Nanobody substitutions against Trafficking protein particle complex subunit 2-like protein

The target is Trafficking protein particle complex subunit 2-like protein from Dictyostelium discoideum.

Target sequence: MKKIVCVAIVGKGNNPLFIQDFSSSITDENKLKLHYIVHCSLDIIEDKPGSNKKLPSDMYLGLLYPTEDYKVYGYLTNTKIKFIIVVLDTSDIKDSDLKLFFKRLQTLFINTTSNPFYKPNSKVESKKFLQEVTNLVPSL

Starting nanobody, numbered sequentially rather than by an antibody scheme: QVQLQESGGGLVQPGGSLRLSCAASGFTSDDYLLSWVRQAPGEGREWVSSIFSDWNAIYYADSVKGRFTIARDNVKNTLYLLMDSLKSDDTAVYYCARHGYRHRGLESWGQGTQVTVSS

The two are predicted to dock like this:
Amino acid sequence: MKKIVCVAIVGKGNNPLFIQDFSSSITDENKLKLHYIVHCSLDIIEDKPGSNKKLPSDMYLGLLYPTEDYKVYGYLTNTKIKFIIVVLDTSDIKDSDLKLFFKRLQTLFINTTSNPFYKPNSKVESKKFLQEVTNLVPSL
Amino acid sequence: QVQLQESGGGLVQPGGSLRLSCAASGFTSDDYLLSWVRQAPGEGREWVSSIFSDWNAIYYADSVKGRFTIARDNVKNTLYLLMDSLKSDDTAVYYCARHGYRHRGLESWGQGTQVTVSS
């Protein structure tokens, strides 16, 4: 069973760049719930210290908030790209593992957005990127 | 004070179609999630469909998927529900609703529009 049920990458202007459901549920009701959780996370990120004009470095935000079934974790780049993961509510995930996961996810994102055909700040629609994220998800 | 007004309900035979409309007094940044819900007599409210207006993502309850279509007209500030292949189980009062960032449930409701599907 995958611990991660959703991975989202949101642009500087709170525009979606990537959102993928990794849950075992096929219902739209569950997908809506996960998508809504990602939206709620944007407000929480904006309220965090360091949401000012300038960040000196990338920042692991830790647990943004728990829900009944999930925990939500965030990571903010110095360019204001927001990485959000939604995980099943488990007690076994260490901060070091989450930091490593976010850094690996960021590496995949940088590699795919460095493509000369990628339009900056647009949705990431690469099948290769999706496969790479899908392969990364079980490593948590 | 926010006003939501549903219309387009009525009596229809099984297999028929209806288009529901929901007029809203303006959109705000807090109105990113718009929904249709319904309530049959003696039952609780059932989620039907939602659209994320800023991300244009659309979701349907399994019971209506393939038969209903949600759409939004941002110029008219109007939410629609096109209902095809109606069944008796679709008989209910239909409500449109708005969700805000800080609220988990529906933030505001209209008065509803009655849809009755009978043979």

All structures and binding outcomes here are computed, and none is measured.

The first variant combines W55L in CDR2 with R104I in CDR3, and is expected to hurt binding. The binder's W55 lies against target V10, P16, H35, V38 and H39 and hydrogen bonds to the backbone of N14. Leucine reaches only P16, I19 and H35, and its side chain cannot make that bond. Position 104 has no stable contact either way, so losing the broad indole ring is the likelier cause, though the substitutions are not separated.

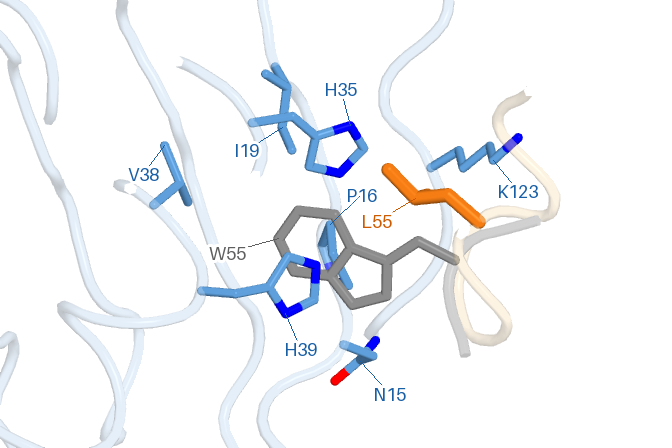
W55L, with the old side chain in gray, the new one in orange and target residues, including P16, I19, H35 and H39, in blue. The close-ups each come from a single predicted structure, whose polar contacts are dashed; the text follows the consensus of the predictions, so the two can differ.

Making A57S, H99R and H103R on the starting design leaves predicted binding about the same. In CDR3, R99 rests against target Y36 as the histidine did and adds a hydrogen bond, while position 103 gives up a marginal contact with that tyrosine. CDR2 position 57 only grazes target H35 as either residue. Losses elsewhere, including binder L33 against Y36, may offset the new bond.

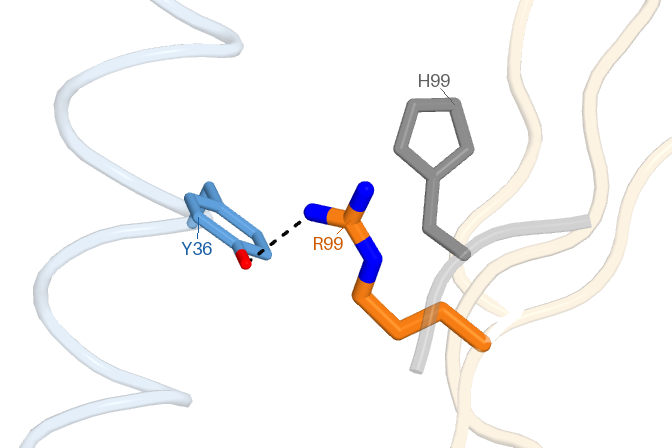
H99R beside target Y36.

H103R alone is also expected to make little difference. The residue trades its faint contact with target Y36 for a hydrogen bond to D43. That bond uses the binder's backbone, so it is no evidence that the arginine's charge has found a partner.

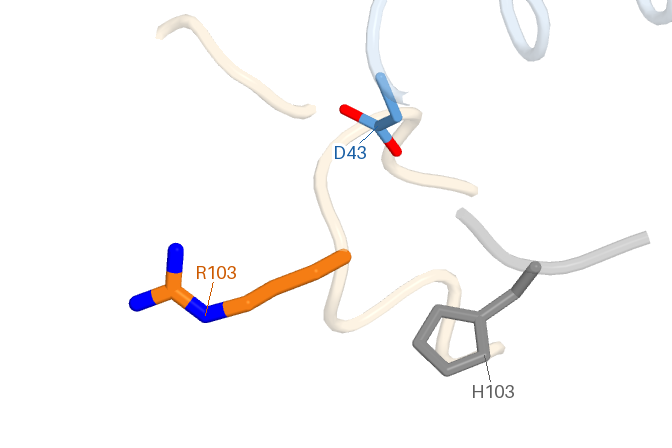
H103R near target D43, with the old binder overlaid on the new pose.

No real change is predicted for E107V in CDR3. Neither side chain holds a contact with the target. Elsewhere, binder Y101 gains target Y36, while binder Y32 leaves Y36 and H39 and W55 leaves V10, suggesting that some contacts are exchangeable.

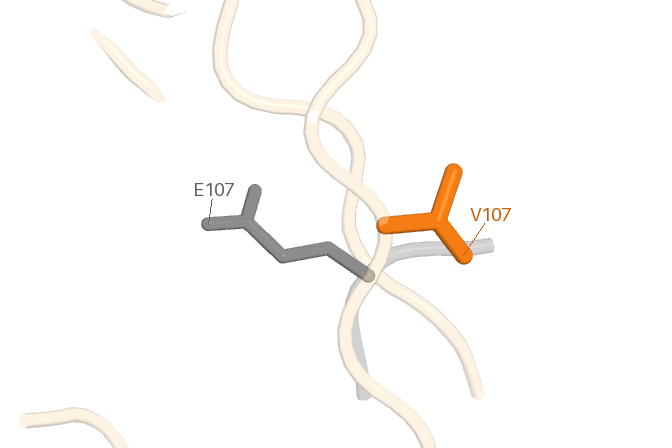
E107V, with no target residue close enough to draw.

Together, S50M, Y101N and H103I are expected to hurt badly. In the starting design, framework S50 sits against target L32, and in CDR3, Y101 meets target D43 and H103 brushes Y36. The variant cannot be placed on the target reliably, so its contacts are unknown. Methionine may crowd a space suited to serine, or asparagine may lack the surface of the tyrosine ring, but neither can be singled out.

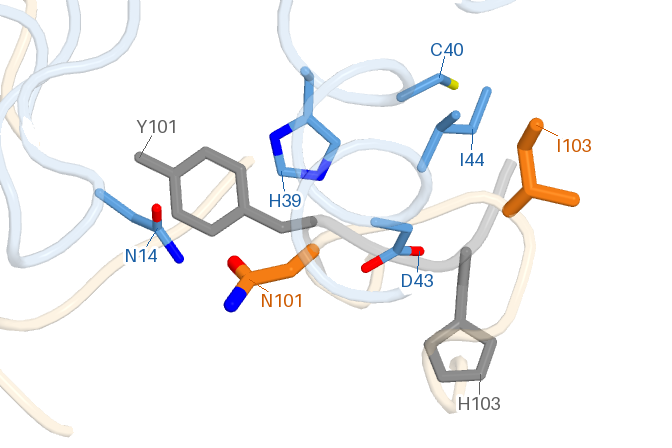
Y101N and H103I near target H39, C40, D43 and I44, with the old binder overlaid on the new pose.

The CDR3 pair R104G and E107P comes out roughly neutral in the prediction. Neither position engages the target before or after. Nearby, binder R102 picks up target H39 and L42, while binder Y32 loses Y36, with no evident net benefit.

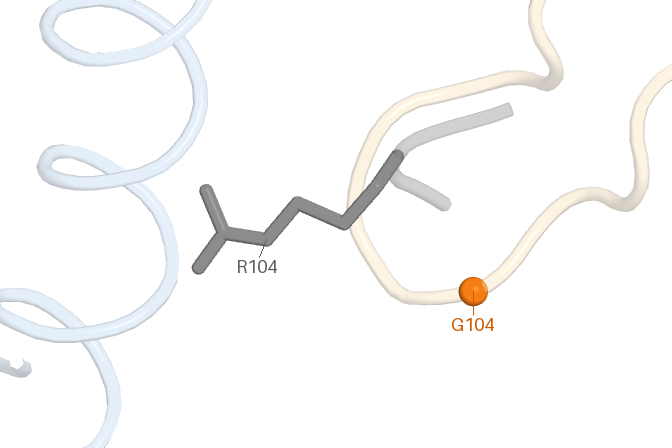
R104G, with the old binder overlaid on the new pose and no target residue in range.

A variant with A57S, R104G and G105S is expected to hurt. S57 still only grazes target H35, S105 finds no steady partner, and the backbone of G104 hydrogen bonds to target D43. Despite this and other new bonds, binder Y32 and L33 come off target Y36, and F52 comes off H39. The lost packing plausibly outweighs the polar gains. The starting design remains the running best.

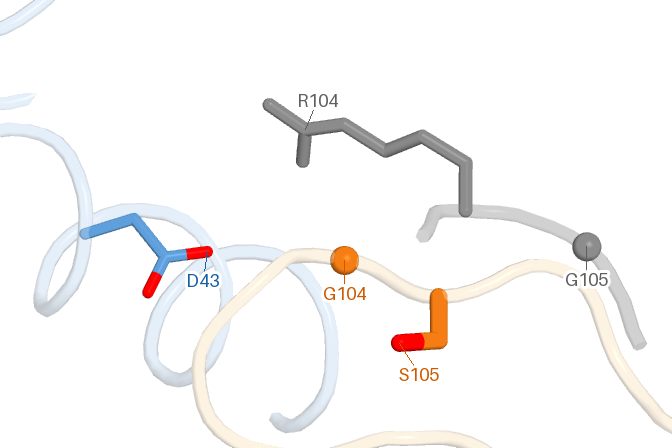
R104G and G105S near target D43, with the old binder overlaid on the new pose.

A variant with H99R, H103R and L106P, all in CDR3, is expected to help, and it becomes the running best. R99 keeps the contact with target Y36, R103 and P106 have no stable partners, and binder Y32 loses Y36, so the contacts do not explain the gain. Both arginines appeared in an earlier neutral variant, which hints that proline usefully restricts the loop, but L106P is not tested alone.

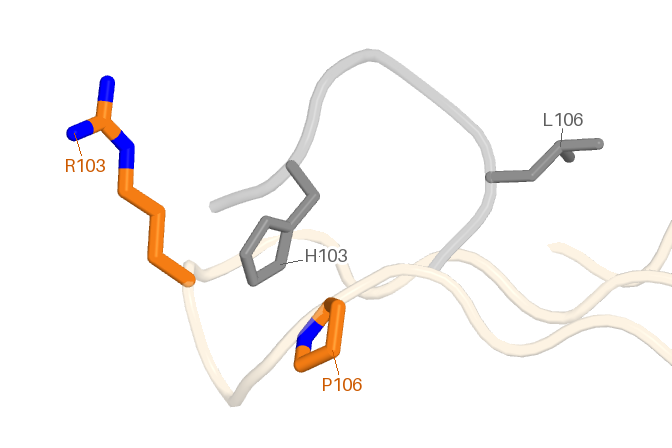
H103R and L106P, with the old binder overlaid on the new pose and no target residue in range.

Adding D30G in CDR1 and R104G in CDR3 is expected to help, and both are carried forward. Neither position contacts the target steadily, but binder R99 now hydrogen bonds to target Y36. Glycine may let the loops settle differently. Since R104G also appeared in a neutral variant and an unfavorable one, any benefit from it would seem to depend on the surrounding sequence.

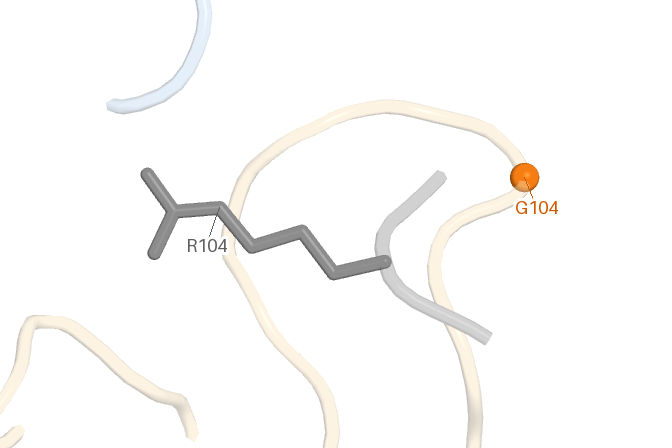
R104G, shown with the old binder superimposed on the new pose and no target residue nearby.

With F52L, W55K and R99L, the expected harm is large. In the running best, F52 lies against target L32, H35, Y36 and H39, W55 covers V10, P16, I19 and H39, and R99 bonds to Y36. No reliable pose emerges for the variant. It removes two aromatic rings and a hydrogen bond donor at 99, and puts a charge at a largely nonpolar patch, any of which could contribute.

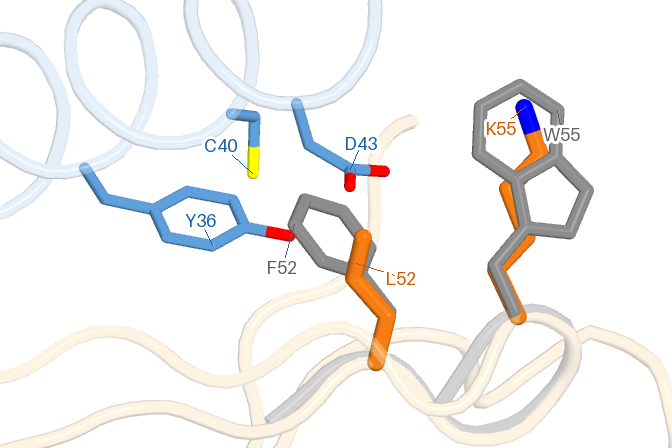
W55K and F52L with target Y36, C40 and D43, the old binder overlaid on the new pose.

In CDR2, D54S with Y59L is expected to hurt a great deal. Serine keeps the aspartate's hydrogen bond to target H39. Y59, however, spans target D28, K31, L32 and H35 and hydrogen bonds to H35, whereas leucine retains only the packing against L32 and H35. Framework W47 and S50 also lose target E29 and L32, respectively. The missing reach and hydroxyl of tyrosine are the more probable explanation.

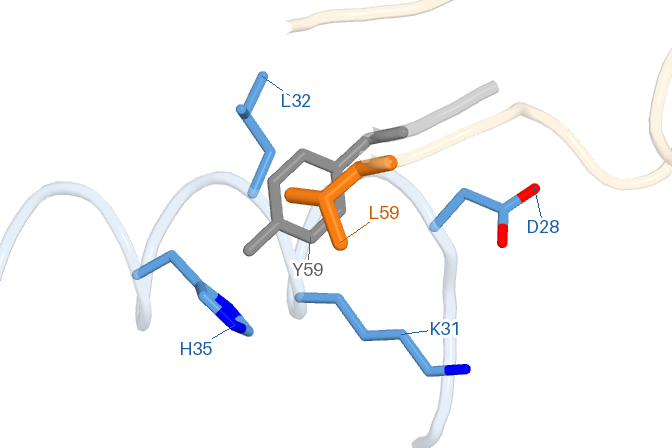
Y59L beside target D28, K31, L32 and H35.

R102M and R103S, both in CDR3, are expected to hurt. R102 forms a salt bridge with target D43, while uncharged methionine moves to K33 and Y36. Position 103 has no steady contact either way. Losing the charge pair is a reasonable explanation, although binder W55 also loses target V10 and its bond to N14.

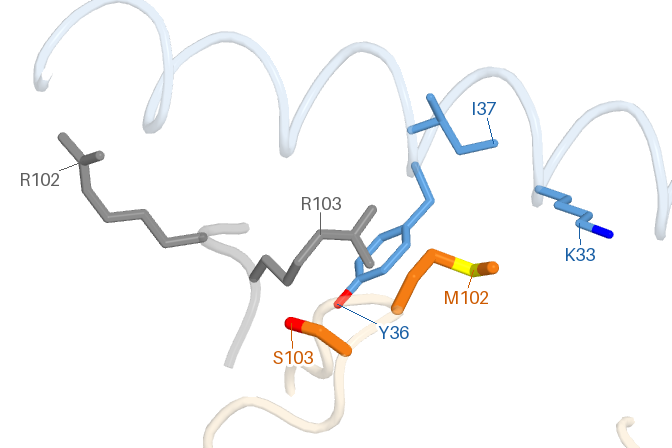
R102M and R103S near target K33, Y36 and I37, with the old binder overlaid on the new pose.

On its own, D31G in CDR1 is expected to help slightly, and it joins the running best. Neither residue has a stable target contact, and binder D54 loses its bond to target H39, so the contacts offer no explanation. Less negative charge facing a partly acidic surface is one possibility.

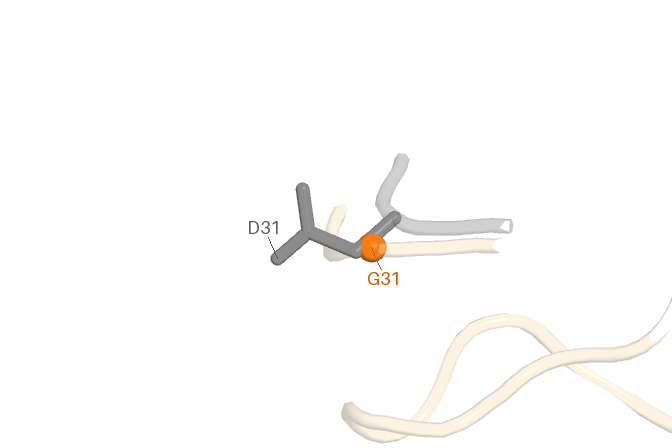
D31G, with no target residue close enough to draw.

Pairing I58T in CDR2 with G105S in CDR3 is expected to help, and both are kept. Position 58 only skims target D28 before and after, and position 105 stays unengaged. Binder D54 regains its bond to target H39, while R102 loses contacts with D43 and W55 loses V10. These mixed shifts give no clear cause, and G105S was earlier part of an unfavorable variant.

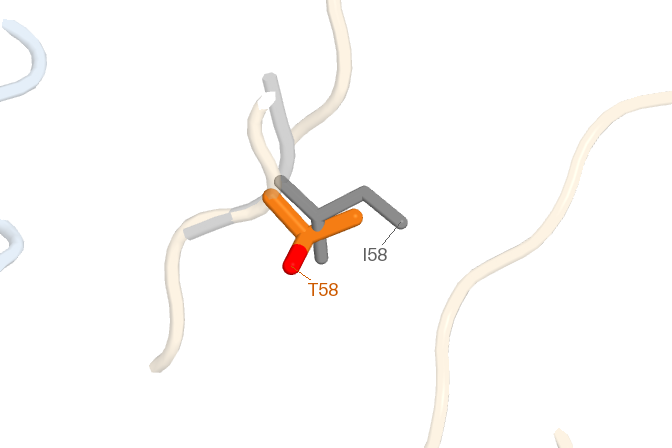
I58T, with no target residue close enough to draw.

Predicted binding hardly moves with A57S and E107P, so the running best stands. Neither position has a steady partner. Gains elsewhere, such as binder R103 against target I44, come with losses, such as binder Y101 against target C40.

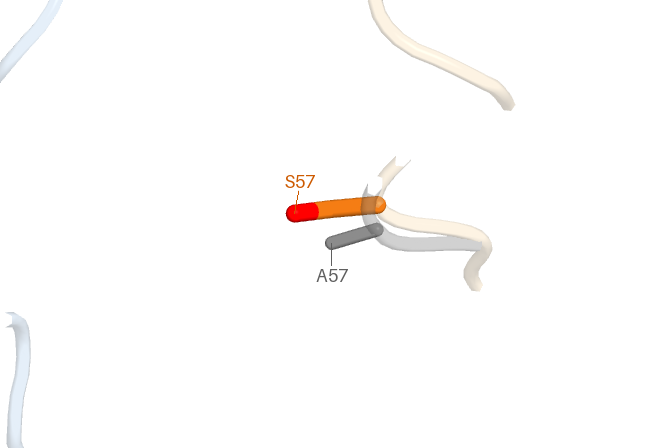
A57S, with no target residue close enough to draw.

R102K is expected neither to help nor to hurt, and is not adopted. In the running best, R102 now pairs with target D47, and lysine preserves that salt bridge. Set beside the methionine variant, this suggests that positive charge matters more here than the exact side chain.

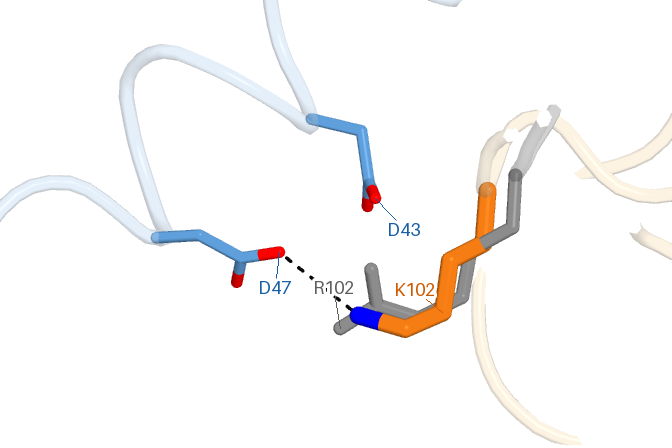
R102K near target D43 and D47.

The best design overall carries D30G, D31G, I58T, H99R, H103R, R104G, G105S and L106P. It is predicted to bind far better than the start, with a confidently modelled interface.

Final sequence: QVQLQESGGGLVQPGGSLRLSCAASGFTSGGYLLSWVRQAPGEGREWVSSIFSDWNATYYADSVKGRFTIARDNVKNTLYLLMDSLKSDDTAVYYCARRGYRRGSPESWGQGTQVTVSS

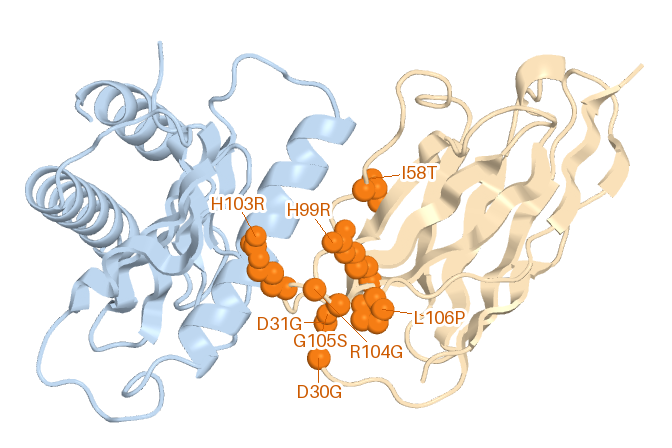
The final complex, with the target in pale blue, the binder in pale orange and side chains that differ from the start as orange spheres.

The predictions favor a binder that covers the target's helical surface from D28 to C40 with aromatic side chains. Binder W47, F52 and Y59 gather around target L32, assisted by L33 and a small S50, while W55 reaches P16, I19 and H39, and Y101 lies against Y36, H39 and C40. Polar contacts complete the interface: binder D54, Y59 and R99 hydrogen bond to target H39, H35 and Y36, respectively, and binder K65 and either arginine or lysine at 102 pair with target D28 and D47.

The changes to avoid, all judged from combined substitutions, are replacing the rings at 52, 55, 59 or 101, enlarging position 50 and removing the charge at 102. The predicted gains come from variants that keep this core and mostly alter loop residues with little direct contact, often to glycine and once to proline.